Designing a nanobody against a bacterial response regulator domain

The starting design is a nanobody set against a bacterial response regulatory domain-containing protein, on a surface made of helices, strands and the loops between them. Every structure and binding outcome here comes from computation, not measurement. Numbering is sequential along each chain, with no antibody scheme.

Target sequence: MATEETKQKILIIEDDFFIRELYEREFRNSGYAVFIASDGAEGLLKIEEEMPDIVLLDLMLPKLNGLDLLKTVKEKEELKKVPIVILTNVGQEPAIKRGFELGAAGYMVKSAYTPQQVVNEVKTYLK

Starting nanobody sequence: EVQLVESGGGLVQAGGSLRLSCVASGIIVGIIAMAWYRQPPGNERDWVATIFRELKLYADSVKGRFTVSRDNAKNTLYLQMNSLEPEDTATYYCWDQLHGIWGQGTLVTVSS

The two are predicted to dock like this:
């Protein structure tokens, strides 16, 4: 079994404690190293510190909202290669368009996916 | 490894059309977000269009004139460009948004 240092790293940026804990458990049970952040400022710091293999980003975050975090990450040469998939309850086309324009690797509306389905989508991205 | 090869660029008169292709290897274009960007001479790369699953999204400057599409059997991304204007002159790149991989680009020149 892979050690913690060899597991692929997932960062979940989500301010809701129960949603964050649920996804954290689902991803750990599937063999990933999981890092969490509860707001956009903490999220940006964790991206810089951990250089995760993929980020699951909620758009509705306190302090630094998710689209601003995404823009900041994709503007930095050292960070822009980190794939960011938006996972949010915001499902309206203008937000989706802005997310992809800013460089999001994917977009999932939480109400359309179970936690296991989110894990399965991430597996597809990371192989 | 992921490799993207663009083609189809060239010289065209204003009002004309071109179709760009991006042949991919090492990825499956049907399951990841793929984008077209363009870099006008002396400028930064600008987003043109993204295709993600059934979703097709366009920059306002090209909406209604450009269409992004894909052929999963050929693992190829396309950009159909109609009603071309001199302002569309640029090197066009396809981009794998998941892996951060760019193609080498294909030059489109639109003359008045």
């Amino acid at each position: 079994m892979a050690t913690e240092e060899t597991k692929q790293k997932i960062l979940i940026i989500e301010d809701d404690f129960f949603i964050r804990e649920l996804y954290e458990r689902e991803f750990r049970n599937s063999g990933y190293a999981v890092f969490i952040a509860s707001d956009g400022a903490e999220g940006l710091l964790k991206i810089e510190e951990e250089m995760p293999d993929i980020v699951l980003l909620d758009l509705m975050l306190p302090k630094l909202n998710g689209l601003d975090l995404l823009k900041t990450v994709k503007e930095k040469e050292e960070l822009k290669k980190v794939p960011i998939v938006i996972l949010t309850n915001v499902g309206q086309e203008p937000a989706i368009k802005r997310g992809f324009e800013l460089g999001a690797a994917g977009y999932m509306v939480k109400s359309a996916y179970t936690p296991q389905q989110v894990v399965n989508e991430v597996k597809t991205y990371l192989k | 490894e992921v490799q993207l090869v663009e083609s189809g660029g060239g010289l065209v008169q204003a009002g004309g059309s071109l179709r760009l292709s991006c042949v991919a290897s090492g990825i499956i274009v049907g399951i990841i977000a793929m984008a077209w960007y363009r870099q006008p001479p002396g400028n930064e790369r600008d987003w043109v269009a993204t295709i993600f699953r059934e979703l097709k999204l366009y920059a306002d400057s090209v909406k209604g004139r450009f269409t992004v599409s894909r052929d999963n059997a050929k693992n190829t991304l396309y950009l159909q460009m109609n009603s071309l204007e001199p302002e569309d002159t640029a090197t066009y790149y396809c981009w794998d948004q998941l892996h951060g991989i760019w193609g080498q680009g294909t030059l489109v020149t639109v003359s008045s």

The binder's Ala33 in CDR1 and Thr50, Phe52 and Leu57 in CDR2 gather around the target's helical Phe100. Nearby, framework Trp47 rests on the target's Lys97 and Glu101. That lysine also forms a salt bridge with the binder's Asp60 and a hydrogen bond with the backbone of its Tyr58. The binder's Ile31 and Arg53 reach the region around the target's Thr124 and Glu121, while CDR3 lies along the target's Gly103, Ala104 and Ala105.

The Leu98Glu mutant, built from the starting design, is predicted to be a much weaker binder. Leu98, in CDR3, sits against the target's Pro83, Ala105 and Tyr125. With glutamate there, no reliable bound arrangement emerges, so the new contacts are unknown. A charge is probably costly on this largely nonpolar patch, and the starting design remains the best so far.

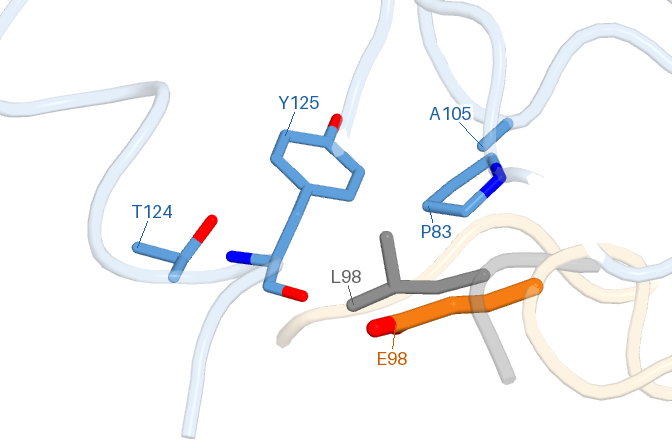
Leu98Glu near the target's Pro83, Ala105 and Tyr125, with the old side chain gray, the new one orange and target residues blue. Only one of the repeated predictions is pictured each time, with dashes for its possible hydrogen bonds; the text follows the consensus of the predictions, so the two can differ.

In terms of predicted binding, Phe52Val is a large step backward. The CDR2 phenylalanine lies on the target's Phe100 and on Gly106, a strand residue with no side chain to get in a ring's way. The valine mutant cannot be placed on the target with confidence. A short, branched side chain plausibly cannot cover the same surface.

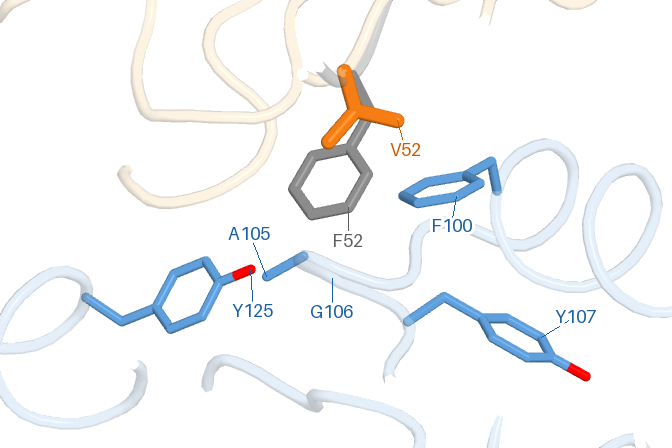
Phe52Val with the target's Phe100, Gly106 and Tyr107.

It seems from the modelling that Phe52Met is strongly unfavorable to binding. Methionine is nearer to phenylalanine in size, yet the position of the binder again becomes uncertain. This suggests that the contact with the target's Phe100 and Gly106 needs a flat, rigid ring as well as hydrophobic bulk.

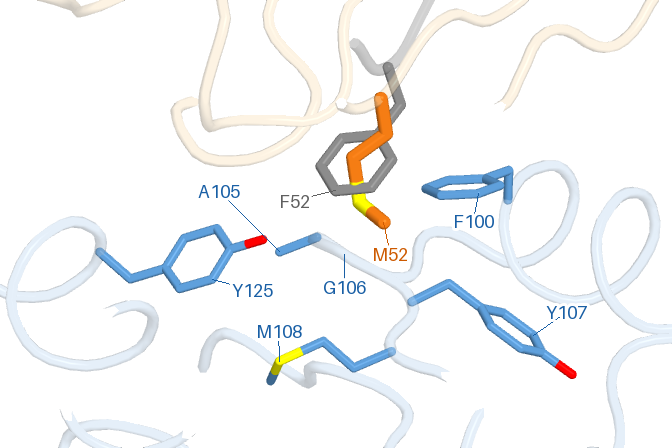
Phe52Met with the target's Phe100, Gly106 and Met108.

The Ala33Pro mutant is expected to bind far less strongly than the starting design. The small CDR1 alanine touches the target's Phe100, whereas the mutant yields no dependable model of the complex. Proline restricts the backbone and removes its amide hydrogen, and either change could disturb a residue so close to the target.

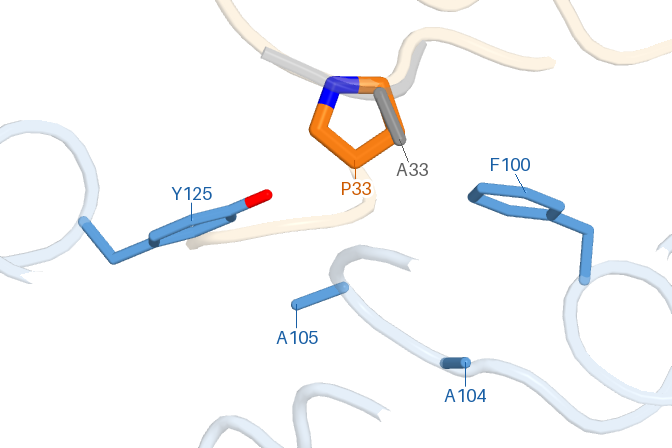
Ala33Pro beside the target's Phe100, Ala104 and Ala105.

The Gln97Gly mutant is computed to be a much stronger binder. In CDR3, Gln97 hydrogen-bonds to the backbone of the target's Phe100 and Ala104, while glycine only grazes the target's Pro83 and Ala105. Elsewhere, the binder's Leu98 loses touch with Ala105, and its Ala33 gains a backbone-to-backbone hydrogen bond with that residue. Removing the side chain probably lets the main chains meet, which may be worth more than the glutamine's own bonds. This mutant becomes the best design so far.

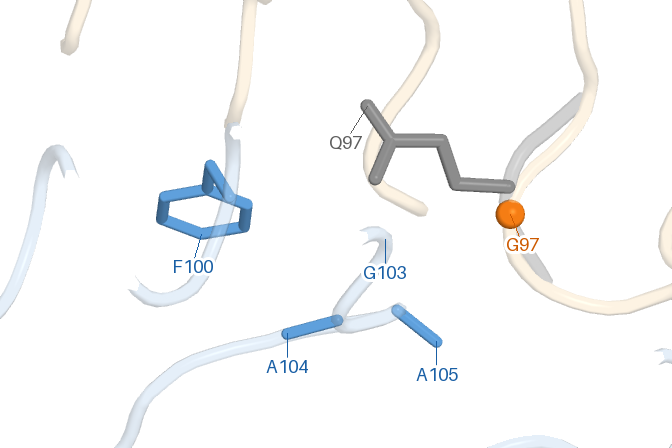
Gln97Gly with the target's Phe100, Gly103, Ala104 and Ala105.

For predicted binding, Gly97Leu is a major setback from that design. Leucine packs against the target's Gly103 and Ala105, but the binder's Ala33 loses its backbone hydrogen bond and its Trp95 comes away from Gly103. The side chain seems to act as a wedge, making its own contacts at its neighbors' expense.

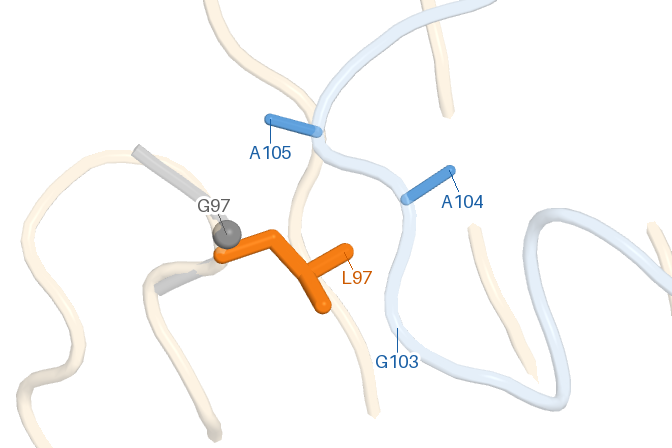
Gly97Leu beside the target's Gly103, Ala104 and Ala105.

Thr50Asn appears unfavorable to binding in the model. Both the old and new side chains at this CDR2 position rest on the target's Phe100, so the contacts do not explain the decline. Threonine's methyl group may simply suit an aromatic neighbor better than a polar amide does.

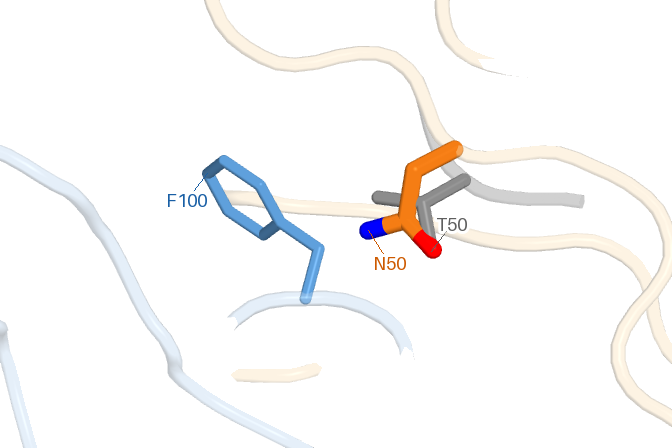
Thr50Asn next to the target's Phe100.

The Arg53Leu mutant is predicted to bind much less strongly than the best design so far. From CDR2, Arg53 forms a salt bridge with the target's Glu121 and a hydrogen bond with its Tyr113. Leucine can make neither and finds no lasting contact. The binder's Phe52 picks up the target's Tyr107, but that apparently cannot make up the loss.

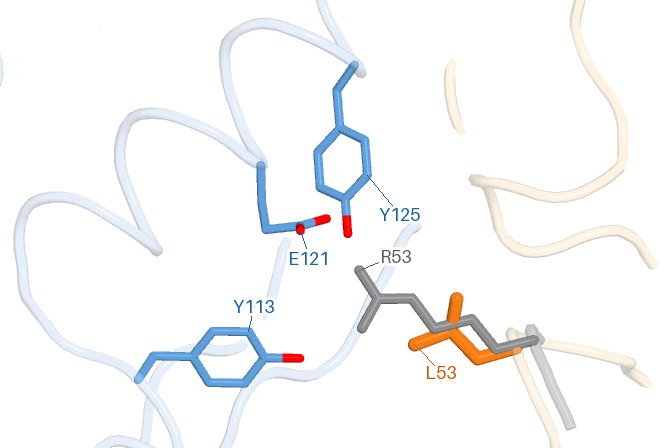
Arg53Leu with the target's Tyr113, Glu121 and Tyr125.

The Leu55Ser mutant is modelled as neither appreciably stronger nor weaker. This CDR2 leucine only brushes the target's Ile96 and Phe100, and serine keeps no regular contact, while the binder's Phe52 gains one with the target's Tyr107. Such a peripheral side chain probably has little to lose. The mutation is not carried forward.

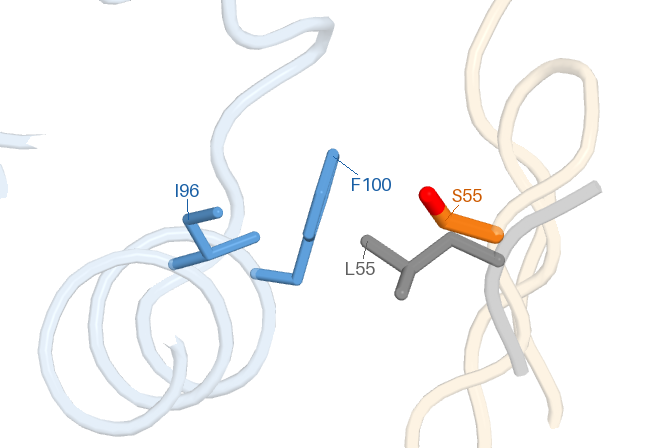
Leu55Ser near the target's Ile96 and Phe100.

In computed binding, Gly97Glu falls far behind the best design so far. Glutamate lies against the target's Gly103, Ala104 and Ala105, where glycine hardly touches anything. As with leucine, the binder loses the Ala33 backbone hydrogen bond and the packing of Trp95. Neutral polar, nonpolar and acidic side chains all trail glycine here, which points to a lack of room.

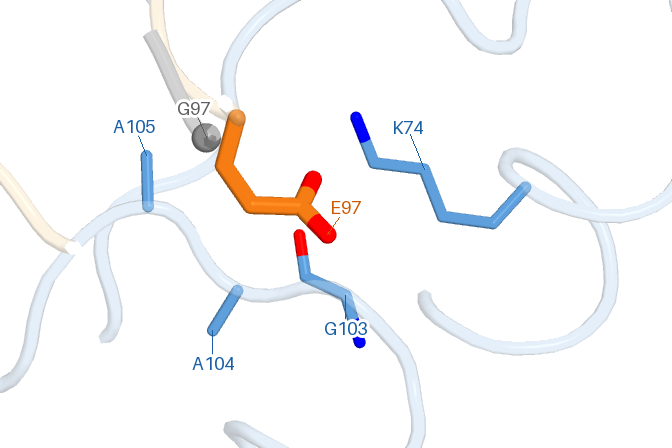
Gly97Glu beside the target's Gly103, Ala104 and Ala105.

The prediction for Arg53Met is that it is highly unfavorable to binding. Methionine is long and flexible like arginine, but it merely skims the target's Glu121, without the salt bridge or the hydrogen bond to the target's Tyr113. Length alone is apparently insufficient.

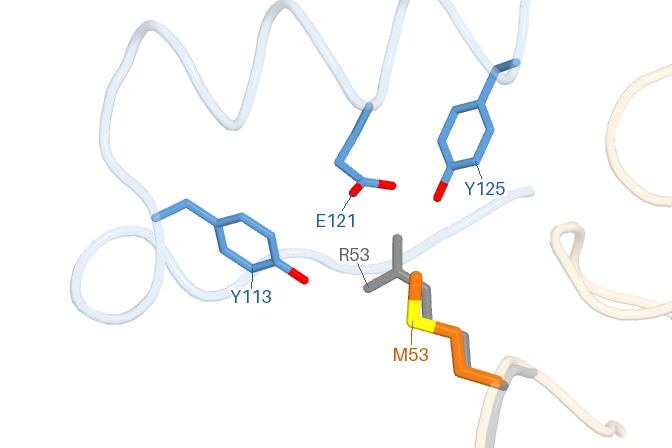
Arg53Met with the target's Tyr113, Glu121 and Tyr125.

The Gly100Tyr mutant is expected to bind more strongly than the best design so far. The binder's Gly100, in CDR3, scarcely reaches the target's Lys81, whereas tyrosine packs on both Lys80 and Lys81 in that loop. The binder's Leu57 also gains contact with the target's Glu93. An aromatic ring can lie along a lysine's hydrocarbon stem and interact with its charge, which may explain the gain. The tyrosine is carried forward alongside Gly97.

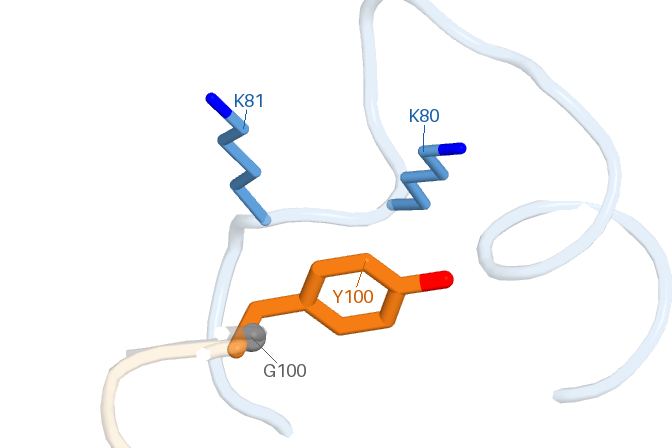
Gly100Tyr beside the target's Lys80 and Lys81.

In terms of predicted binding, Arg53Asp is a step backward from this updated design. The salt bridge to the target's Glu121 disappears, and the short, acidic aspartate makes no stable contact. The drop is milder than with leucine or methionine, though measured from a different parent, so the missing arginine is a likelier cause than charge repulsion.

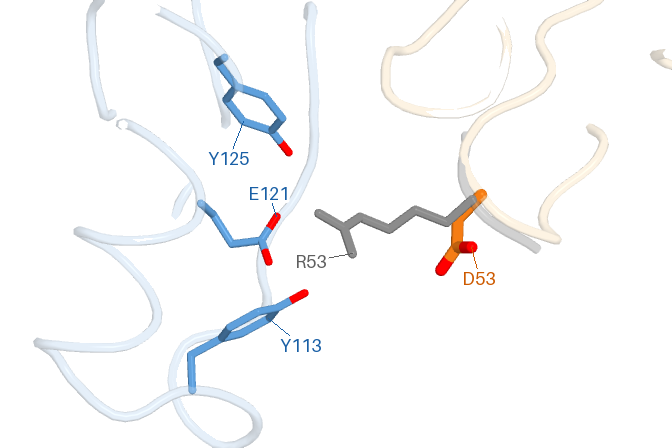
Arg53Asp with the target's Tyr113, Glu121 and Tyr125.

Tyr100Met seems strongly unfavorable to binding in the computed complex. Methionine keeps the contact with the target's Lys81 but trades Lys80 for Lys74. That exchange does not obviously account for so large a decline, although it fits the idea that these lysines prefer a ring to a flexible chain.

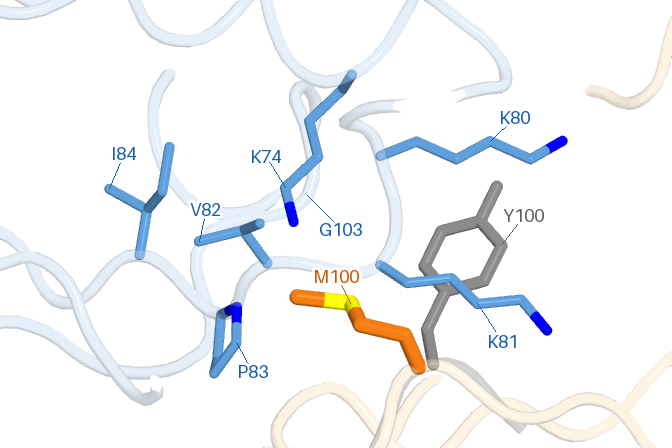
Tyr100Met with the target's Lys74, Lys80 and Lys81.

The Arg53Phe mutant is predicted to bind far more weakly than the best design so far. Phenylalanine makes only glancing contact with the target's Glu121, in place of arginine's salt bridge. A large ring presumably offers little to a carboxylate that favors a positive partner.

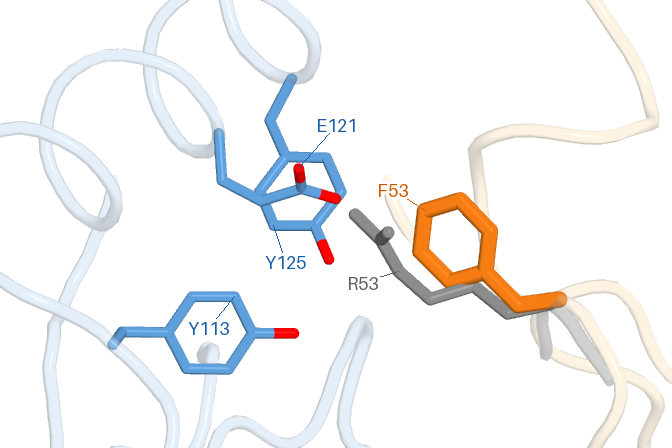
Arg53Phe with the target's Tyr113, Glu121 and Tyr125.

The Ile32Leu mutant is modelled as a stronger binder. In CDR1, isoleucine lightly touches the target's Ala105 and Tyr125, while leucine packs against both and reaches the strand residue Val85. The binder gives up the contacts of Ile31 with the target's Thr124 and of Leu57 with its Glu93. The two side chains are isomers, so the benefit probably comes from shape: leucine branches farther from the backbone and may fill this hydrophobic site better. This mutant is now the best design so far.

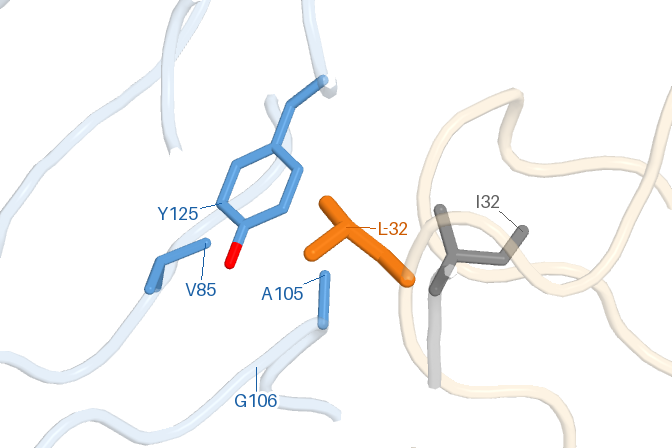
Ile32Leu with the target's Val85, Ala105 and Tyr125.

For expected binding, Arg53Ile is a large loss relative to that design. Here the arginine hydrogen-bonds to the target's Tyr113 and Tyr125 as well as pairing with Glu121. Isoleucine holds no consistent contact, and the binder's Leu32 slips off the target's Val85. The arginine may therefore also help seat the neighboring loop.

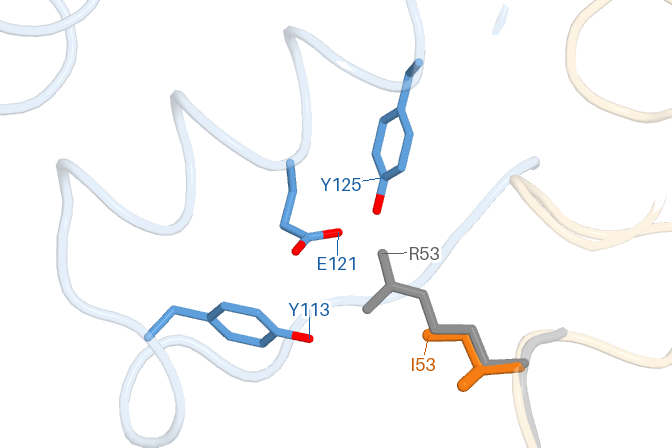
Arg53Ile with the target's Tyr113, Glu121 and Tyr125.

Phe52Leu is computed to be very unfavorable to binding. Phenylalanine now spans the target's Phe100, Gly106 and Tyr107, but leucine keeps only Phe100. The binder's Leu32 loses the target's Val85 and Ala105, its Ile31 moves from Tyr125 to Thr124, and its Leu57 regains Glu93. Together with valine and methionine, this suggests that the ring is needed to reach the strand.

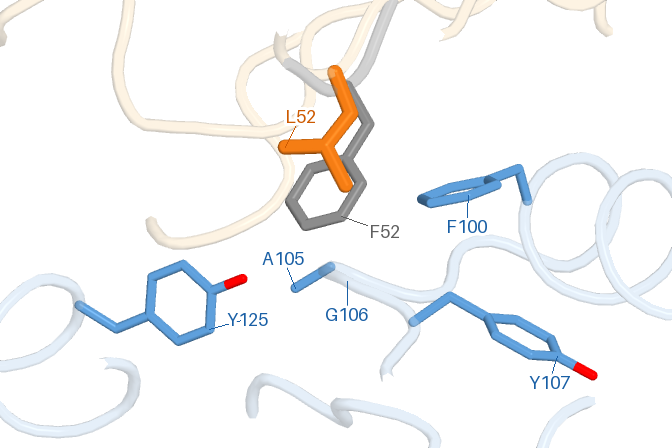
Phe52Leu with the target's Phe100, Gly106 and Tyr107.

The best design overall carries Ile32Leu/Gln97Gly/Gly100Tyr. It is predicted to bind much more strongly than the starting design, and its interface is modelled with confidence.

Final nanobody sequence: EVQLVESGGGLVQAGGSLRLSCVASGIIVGILAMAWYRQPPGNERDWVATIFRELKLYADSVKGRFTVSRDNAKNTLYLQMNSLEPEDTATYYCWDGLHYIWGQGTLVTVSS

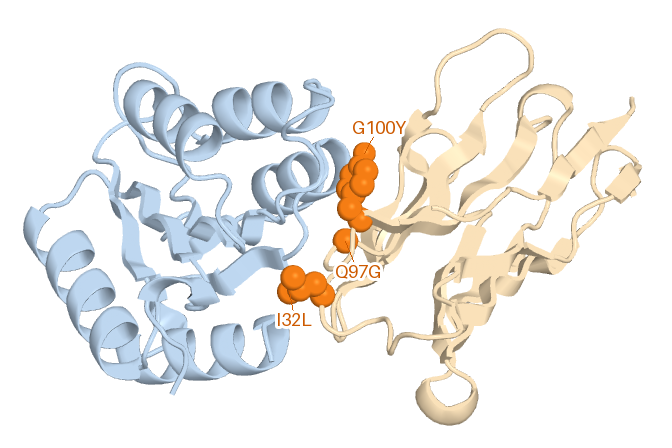
The final complex, with the target pale blue, the binder pale orange and the side chains that differ from the start as orange spheres.

The predictions favor a binder that surrounds the target's Phe100 and lies close to its Ala105. On the binder, that means phenylalanine at 52 rather than an aliphatic residue, threonine at 50 rather than asparagine, and alanine at 33 rather than proline. Glycine at 97 appears to leave room for the backbone of Ala33 to bond with the target's Ala105, and every side chain tried there does worse.

Around this center, the models favor the binder's Leu32 against the target's Val85, Ala105 and Tyr125, its Leu98 rather than glutamate beside Tyr125, and its Tyr100 along the target's Lys80 and Lys81. Arg53 supplies the positive charge and hydrogen bonding that suit the target's Glu121, Tyr113 and Tyr125, and neither hydrophobic nor acidic replacements match it. Binder position 55 tolerates serine. The binder's Trp47, Tyr58 and Asp60 meet the target's Lys97 in both the starting and final designs, but they are never mutated, so their importance remains untested.